Substitutions in an antibody Fv against RelE

The target is the bacterial addiction module toxin RelE.

Target sequence: MSLPVFFLPEAETDLRDAQAWYDSRAFGLGDRFFAAVDGTVMRIGESPLQFPLVHTNSRRALVRRFPYALYFRVEAAAVFMIACAHTSRDPSRWQSRT

Starting Fv, numbered sequentially along each chain: VH: QVQLQESGPGLVKPSETLSLTCTVSGFSVSDFWWHWVRQAPGKGLEWLGVILDDERTFYNTPFTSRLTISVDTSKNQFSLKLSSVTAADTAVYYCARAYDHYLDHWGQGTLVTVSS VL: EIVLTQSPDFQSVTPKEKVTITCRASQSVSRNIHWYQQKPDQSPKLLIKHASTLHSGIPSRFSGSGSGTDFTLTINSLEAEDAATYYCQQSRSILSTFGQGTKLEIK

Backbone model:
């Protein structure tokens, strides 16, 4: 099942903040982070239900080679990306997002 | 066949509220996502916002305090209200239908002029 | 905000030539770029969806390519009726944006 994927505004901010942090650590690292995120988003769009539920209606997909996860909700016609967060962070930070 | 028709006043005074309605024919307004896009004279397209099939709304950031998009399922219409208008809000306003990610049907557009 | 920058802003073109318009995104949008044509005094019209898929009823001289941040709309063998303004749109974010437009005029 393939569904269109949309980033909610807070998730977009999460990505921008993570990329800026990686860019501050090493040249080109933010671009590599975005490439890894893009690959995970493609897998989510192709088979969203293969990813485990981790909170009510939210699913989690790990970003390969980076300690970040994408959190998303699968709806009838679309996938909404709710958050992109470091795997060690308190999940309550994004669990109130709709 | 899907048809979209914008309607509303062509002239609005500064500081007042611009109010437009898009009438949908051929499909239920509840089955799709609906966008508003505007174009100032001689300028490019500016995305304003979207209302989803469950009536959630998302607005372009500069407009979050002034813009309201709503739907009236009984009339098969959706509408736009933009408060506290200035001359910078003079534009052709388009309603559009989203299918998947893209805007596959557009209304003909209606010019709204903001002038004293 | 995801900013889309088109190039060129304006191009004077000769019929039967190949024309290329570019759209660059400020961050990756994967393949979530769609192209629209707007003739004077008309509503925009969808040409290309998902970067490269031709919309139904659009002539095959139009094609699209790209992924990530760099996208191209190509008109192979331009016709006089192709004089218009062209816009790219990203839909990766629920807060969509358009490029500033590229105007094509016939020499």
């Amino acid at each position: 099942m393939s569904l269109p994927v949309f980033f909610l505004p807070e998730a977009e901010t999460d990505l921008r903040d993570a990329q800026a942090w990686y860019d501050s650590r090493a040249f080109g690292l933010g671009d590599r982070f975005f490439a890894a995120v893009d690959g995970t988003v493609m897998r989510i769009g192709e088979s969203p239900l293969q990813f485990p539920l981790v909170h009510t209606n939210s699913r989690r997909a790990l970003v390969r080679r980076f300690p970040y996860a994408l959190y998303f909700r699968v709806e009838a016609a679309a996938v909404f990306m709710i958050a992109c967060a470091h795997t060690s962070r308190d999940p309550s930070r994004w669990q109130s997002r709709t | 066949q899907v048809q979209l028709q914008e309607s509303g006043p062509g002239l609005v005074k500064p500081s007042e509220t611009l109010s437009l309605t898009c009438t949908v024919s051929g499909f239920s307004v509840s089955d799709f996502w609906w966008h508003w896009v505007r174009q100032a004279p001689g300028k490019g397209l500016e995305w304003l916002g979207v209302i989803l099939d469950d009536e959630r709304t998302f607005y372009n950031t500069p407009f979050t305090s002034r813009l309201t998009i709503s739907v009236d399922t009984s009339k098969n219409q959706f509408s736009l209200k933009l408060s506290s208008v200035t001359a910078a809000d003079t534009a052709v306003y388009y309603c559009a239908r989203a299918y998947d990610h893209y805007l596959d049907h557009w209304g003909q557009g209606t010019l709204v002029t903001v002038s004293s | 905000e995801i900013v889309l920058t088109q190039s060129p802003d304006f191009q004077s073109v000769t019929p039967k030539e190949k024309v290329t318009i570019t759209c660059r995104a400020s961050q990756s949008v994967s393949r979530n770029i769609h192209w629209y044509q707007q003739k004077p005094d008309q509503s925009p019209k969808l040409l290309i969806k998902h970067a490269s898929t031709l919309h139904s009823g659009i002539p095959s001289r139009f094609s699209g390519s790209g992924s990530g941040t760099d996208f191209t709309l190509t008109i192979n063998s331009l016709e006089a009726e192709d004089a218009a303004t062209y816009y790219c749109q990203q839909s990766r974010s629920i807060l969509s944006t358009f490029g500033q437009g590229t105007k094509l005029e016939i020499k």

All structures and changes in binding described here are predicted by computation, not measured.

Round 1. VL S28M ranks about level with the starting design, which remains the parent. VL Ser28 only grazes target Asp38, whereas methionine lies against target Phe34, Ala35 and Asp38. VL Ser30 gains a hydrogen bond to target Asp38 while VL Gln27 loses one to target Glu12, so gains and losses may cancel.

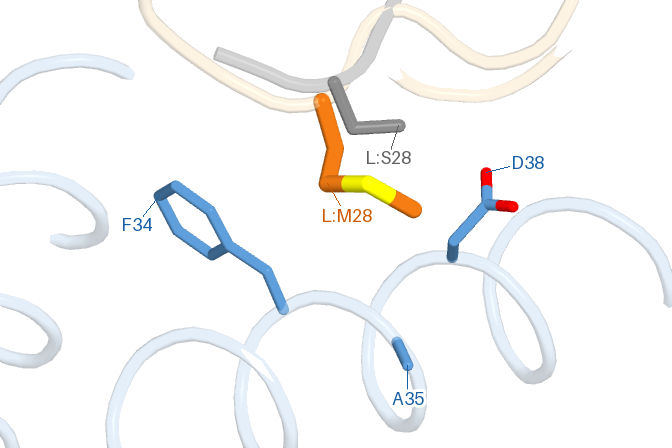
VL S28M beside target Phe34, Ala35 and Asp38, with the old side chain in gray, the new one in orange and target residues in blue. Dashes in these pictures mark polar contacts in a single prediction; some don't hold up in repeat predictions, and the text doesn't count them.

Round 2. VH D54N is predicted to strengthen binding and is carried forward. The aspartate in CDR-H2 holds a negative charge close to target Glu75. Asparagine, similar in size but neutral, hardly contacts that residue, so relief of repulsion is the likely benefit. VH Arg56 also gains a hydrogen bond to the backbone of target Thr98.

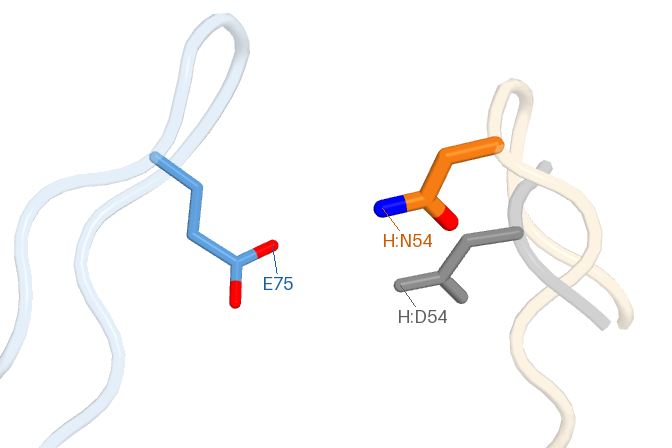
VH D54N beside target Glu75.

Round 3. VH W33Y + VL Q27N comes out behind in the prediction and is dropped. VH Trp33 spans target Phe6, Ala78 and Phe80, but the smaller tyrosine reaches only Phe6. VL Asn27 hydrogen-bonds to target Arg16, giving up the glutamine's contacts with target Glu12 and Phe34. Reduced nonpolar coverage is a plausible cause, though the two effects cannot be separated.

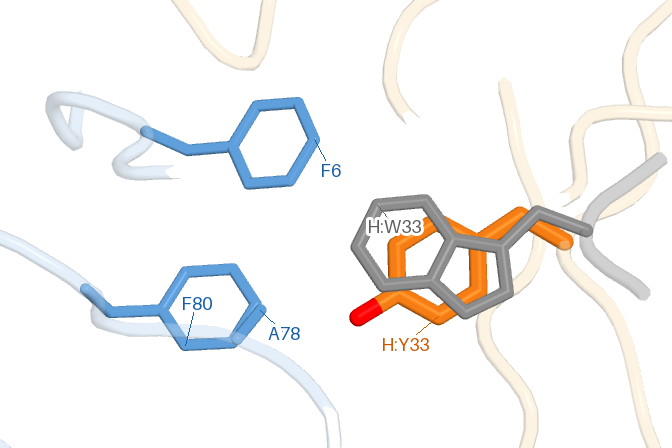
VH W33Y with target Phe6, Ala78 and Phe80.

Round 4. VL S93L ranks far lower, and the parent stays. VL Ser93 in CDR-L3 rests against target Glu12. The leucine variant cannot be placed reliably on the target, so there are no new contacts to read. A bulky nonpolar group may fit poorly beside the carboxylate.

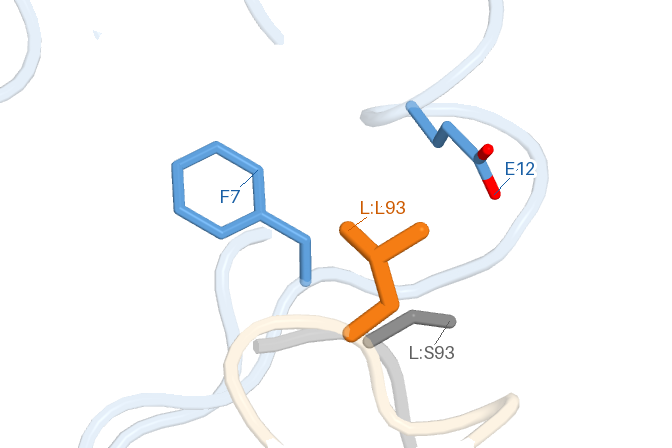
VL S93L near target Phe7 and Glu12.

Round 5. VH D53N + VL R92F is predicted to bind much more tightly and becomes the parent. VL Phe92 keeps the arginine's backbone hydrogen bond and packing with target Phe7, and trades a salt bridge to target Glu12 for contact with target Leu15 and Phe34. VH residue 53 only brushes the target before and after, but its neighbours engage: VH Leu52 meets target Ala76, VH Asn54 hydrogen-bonds to target Glu75, and VH Phe58 meets target Phe80. A ring on a hydrophobic patch and one less negative charge in CDR-H2 could both help, and neither can take sole credit.

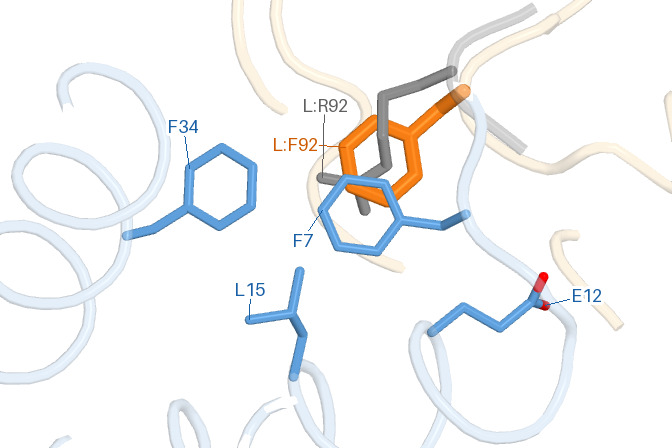
VL R92F among target Phe7, Glu12, Leu15 and Phe34.

Round 6. VH N54H + VL Q27K is a much poorer predicted binder and is set aside. VH Asn54 bonds to target Glu75 and touches target Ala76, while histidine makes no lasting contact. VL Lys27 stays against target Arg16 but loses the glutamine's hydrogen bond to the backbone of target Glu12. The lost bonds may both matter, as may a positive charge beside arginine.

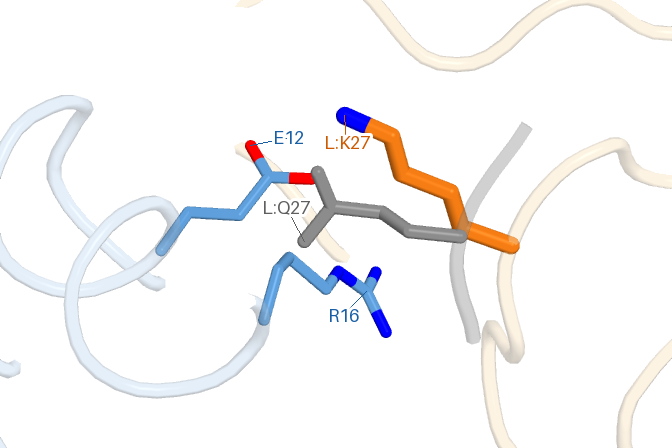
VL Q27K with target Glu12 and Arg16.

Round 7. With VL V29E + S91F, predicted binding weakens greatly, and neither substitution is kept. Both positions start at the margin of contact. VL Glu29 now forms a salt bridge with target Arg16, and VL Phe91 lies against target Phe6. However, VH Arg56 loses its salt bridge to target Glu75, and VH Leu52 and Phe58 lose some packing. The VL gains may come at the cost of unseating CDR-H2.

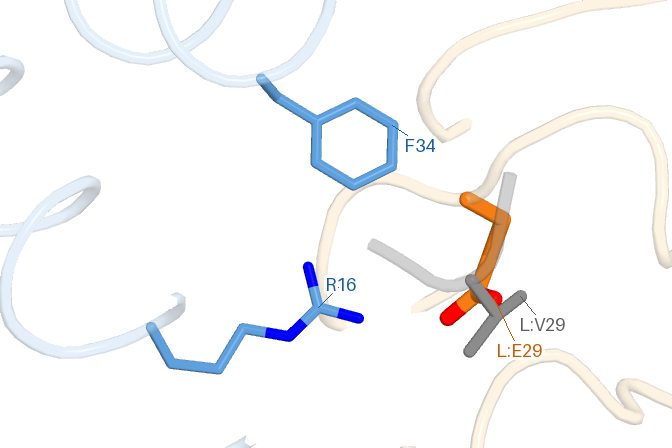
VL V29E with target Arg16 and Phe34.

Round 8. VH L52G + VL I94L ranks lower and is dropped. Glycine removes the side chain that covers target Ala76 and Phe80. VL Leu94 still touches target Phe6 and Leu8, but lacks the isoleucine's contact with target Phe80 and its backbone hydrogen bond to target Phe7. VH Phe58 also leaves target Phe80, suggesting that exposing this ring is part of the cost.

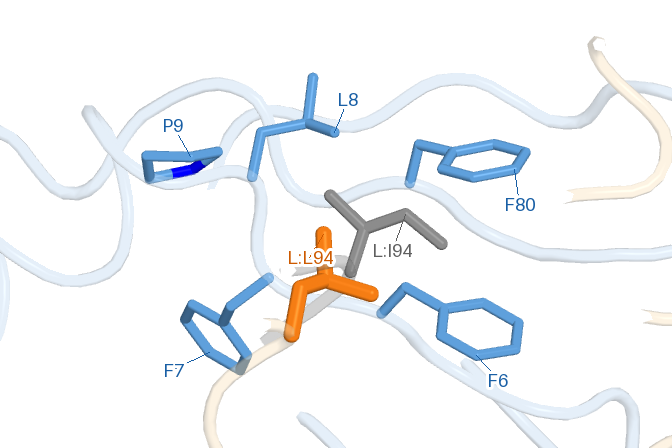
VL I94L with target Phe6, Phe7, Leu8, Pro9 and Phe80.

Round 9. VL S93R falls far behind in the prediction, leaving the parent unchanged. In this parent the serine hydrogen-bonds to target Glu12. Arginine could in principle pair with glutamate, yet no dependable model of the complex emerges. Taken with the leucine of round 4, this suggests that the position has little room.

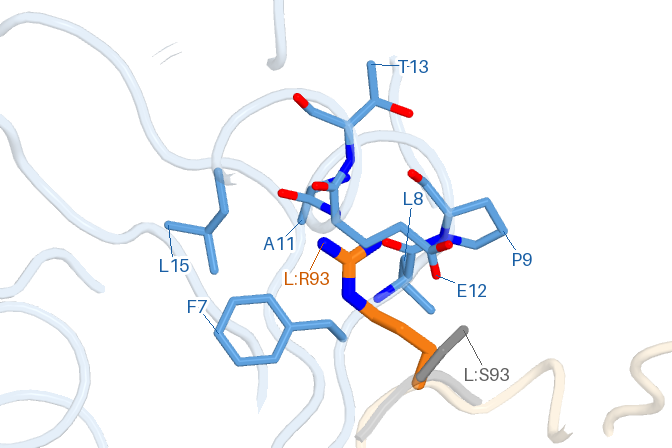
VL S93R laid onto the parent's pose, near target residues including Phe7, Glu12 and Leu15.

Round 10. VL S30L is predicted to bind more weakly and is not kept. The serine in CDR-L1 touches target Phe34 and hydrogen-bonds to target Asp38. Leucine contacts both but cannot make the bond, and VL Ser28 loses its own to target Gln19. The aspartate probably prefers a hydroxyl neighbour to a hydrocarbon.

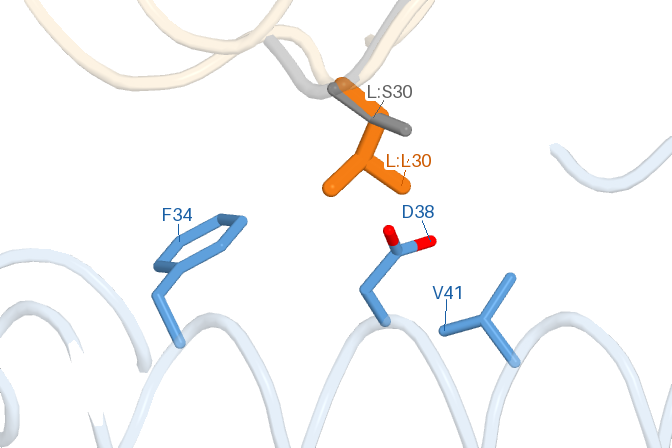
VL S30L beside target Phe34, Asp38 and Val41.

Round 11. VH H101I + VL S93I gives a poorer predicted binder, so the parent stands. VH Ile101 keeps contact with target Phe6 and adds target Pro4, but forfeits the histidine's hydrogen bond to the backbone of target Val5. VL Ile93 rests on target Phe7 and Glu12 without the serine's bond to the latter. Added packing apparently fails to repay the polar losses, though each substitution's share is unknown.

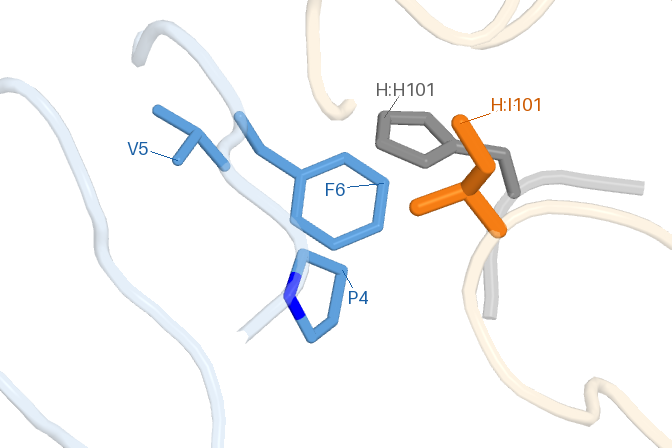
VH H101I with target Pro4, Val5 and Phe6.

Round 12. VH N54D is predicted to weaken binding greatly and is discarded. Restoring aspartate replaces a hydrogen bond to target Glu75 with two negative charges side by side. VH Leu52, Arg56 and Phe58 each lose a contact as well, consistent with repulsion disturbing much of CDR-H2.

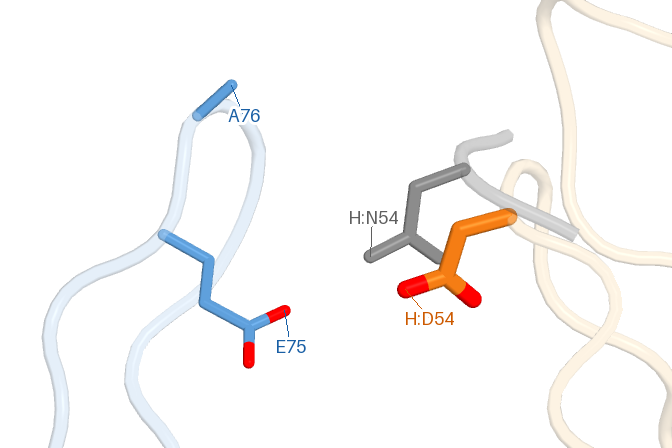
VH N54D beside target Glu75 and Ala76.

Round 13. VL V29A ranks far lower and is dropped. Valine only skims target Phe34, and alanine has no stable contact. VL Ser28 loses its bond to target Gln19, while VL Gln27 gains one to target Arg16. These changes do not explain so large a loss; the valine may support the shape of CDR-L1 from within.

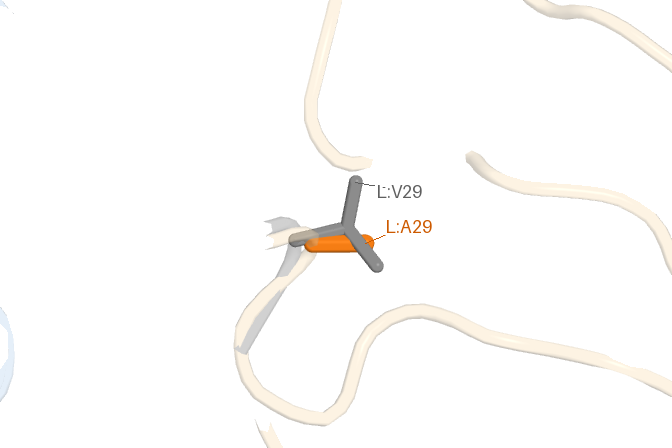
VL V29A, with no target residue near enough to draw.

Round 14. VL I94L, this time alone, comes out far behind in the prediction and is not kept. Isoleucine fits against target Phe6, Leu8 and Phe80 while its backbone bonds to target Phe7. The leucine variant has no reliably modelled binding position. Isoleucine's branching near the backbone may favor an extended chain, although why round 8 suffers less is unexplained.

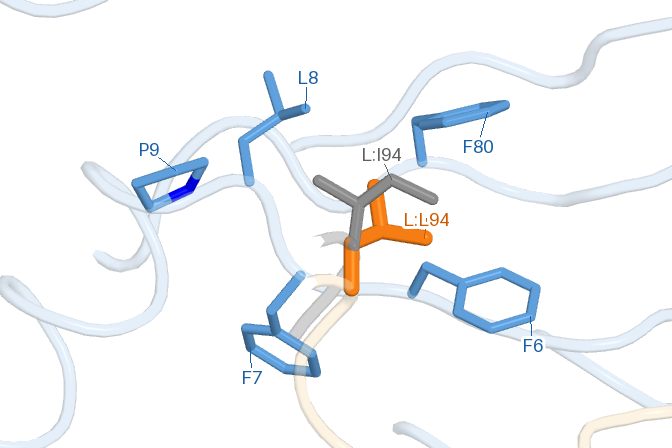
VL I94L among target Phe6, Phe7, Leu8, Pro9 and Phe80.

Round 15. VL Q27H leaves predicted binding essentially unchanged, and the parent is retained. Histidine stays against target Arg16 but loses the hydrogen bond to the backbone of target Glu12. That bond therefore seems dispensable, and its loss alone is unlikely to explain round 6.

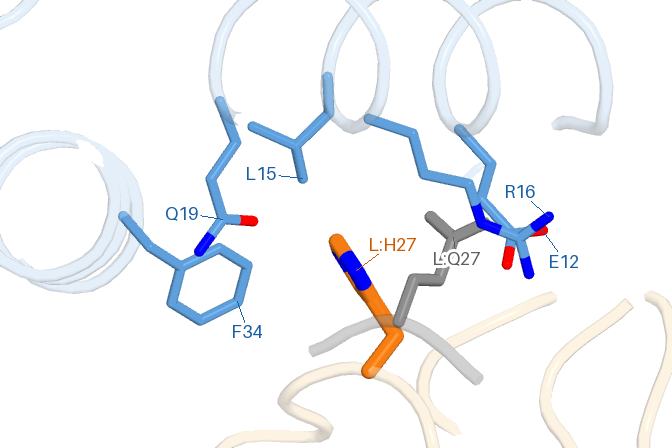
VL Q27H with target Glu12, Leu15, Arg16, Gln19 and Phe34.

Round 16. VH N54F is predicted to bind far more weakly and is set aside. Phenylalanine loses the bond to target Glu75 and the contact with target Ala76, and finds no replacement. Two CDR-L1 hydrogen bonds also disappear. Neutrality alone appears insufficient here, with a small polar amide suiting the site better than a ring.

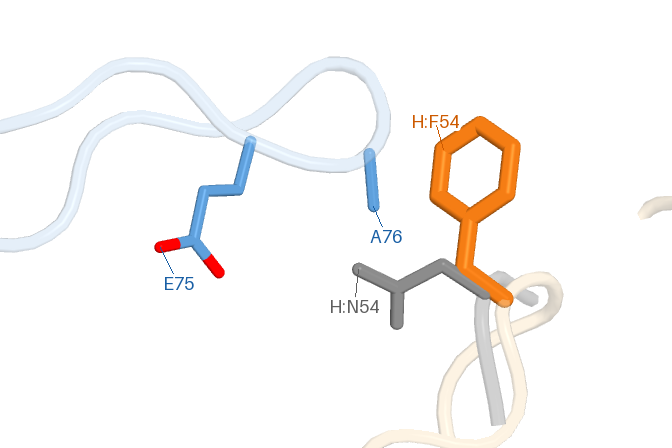
VH N54F near target Glu75 and Ala76.

Round 17. VH A98L comes out ahead in the prediction and becomes the parent. The alanine in CDR-H3 makes no consistent target contact, and leucine only just reaches target Phe6. The benefit may be indirect: VH Trp33 gains packing with target Ala76 and a hydrogen bond to its backbone, and VH Asn53 settles against the same residue.

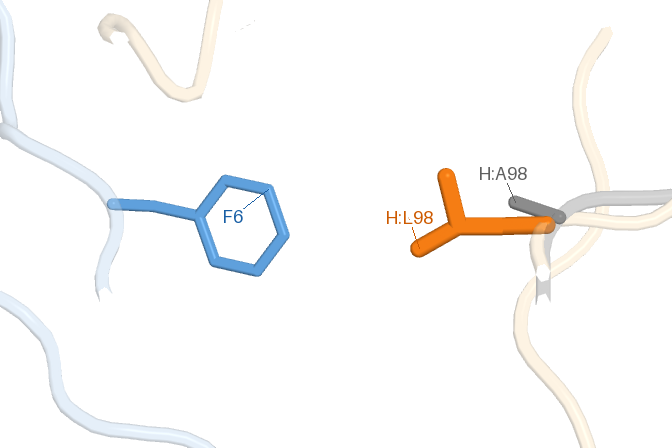
VH A98L near target Phe6.

Round 18. VH N54D + VL F92R ranks lower and is dropped. VH Asp54 again faces target Glu75, and VH Trp33 and Leu52 lose hold of target Ala76. VL Arg92 keeps the contacts with target Phe7 and forms salt bridges to target Glu12 and Asp38, but leaves target Leu15 and Phe34. Since VH N54D is costly by itself, the effect of the arginine remains uncertain.

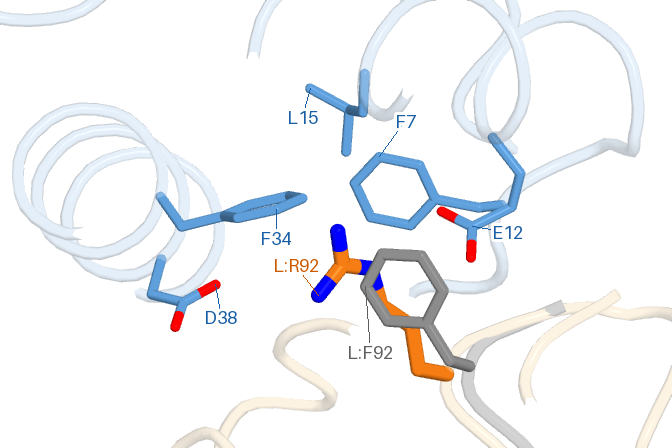
VL F92R with target Phe7, Glu12, Leu15, Phe34 and Asp38.

The best design overall comes from round 17 and carries VH D53N + D54N + A98L and VL R92F. It is predicted to bind much more tightly than the starting Fv, and its interface is modelled with confidence.

Final sequence: VH: QVQLQESGPGLVKPSETLSLTCTVSGFSVSDFWWHWVRQAPGKGLEWLGVILNNERTFYNTPFTSRLTISVDTSKNQFSLKLSSVTAADTAVYYCARLYDHYLDHWGQGTLVTVSS VL: EIVLTQSPDFQSVTPKEKVTITCRASQSVSRNIHWYQQKPDQSPKLLIKHASTLHSGIPSRFSGSGSGTDFTLTINSLEAEDAATYYCQQSFSILSTFGQGTKLEIK

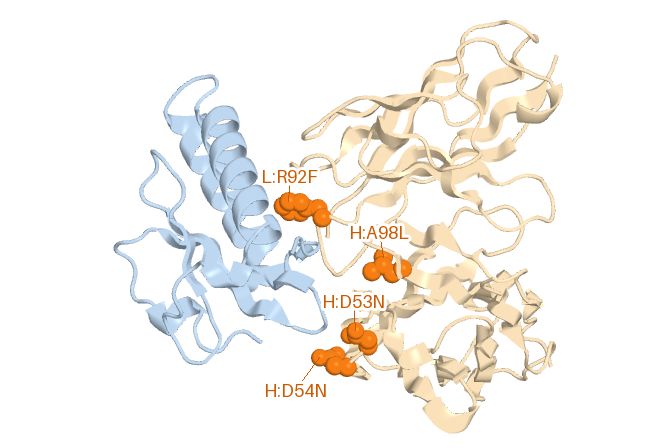
The whole final complex, with the target in pale blue, the binder in pale orange and side chains that differ from the start as orange spheres.

The predictions favor a binder that covers the nonpolar strand residues of RelE. Target Phe6, Leu8, Ala78 and Phe80 are met by the large rings of VH Trp33 and Phe58 and by aliphatic VH Leu52 and VL Ile94, where even leucine is a poor replacement for isoleucine. VL residues 92 and 94 pair their backbones with target Phe7. Phenylalanine at VL 92 adds target Leu15 and Phe34, although its gain is seen only together with VH Asn53. Leucine at VH 98 and valine at VL 29 both outrank alanine despite little direct contact.

Around this core, the predictions favor well-fitted polar side chains: VH Asn54 and Arg56 for target Glu75, small serines at VL 93 and 30 for target Glu12 and Asp38, and possibly VH His101 for the backbone of target Val5. VL 27 tolerates histidine and VL 28 methionine, without predicted gain. The changes to avoid are an acid or a ring at VH 54, bulk at VL 93, leucine at VL 30, and probably anything that reduces coverage of target Phe80.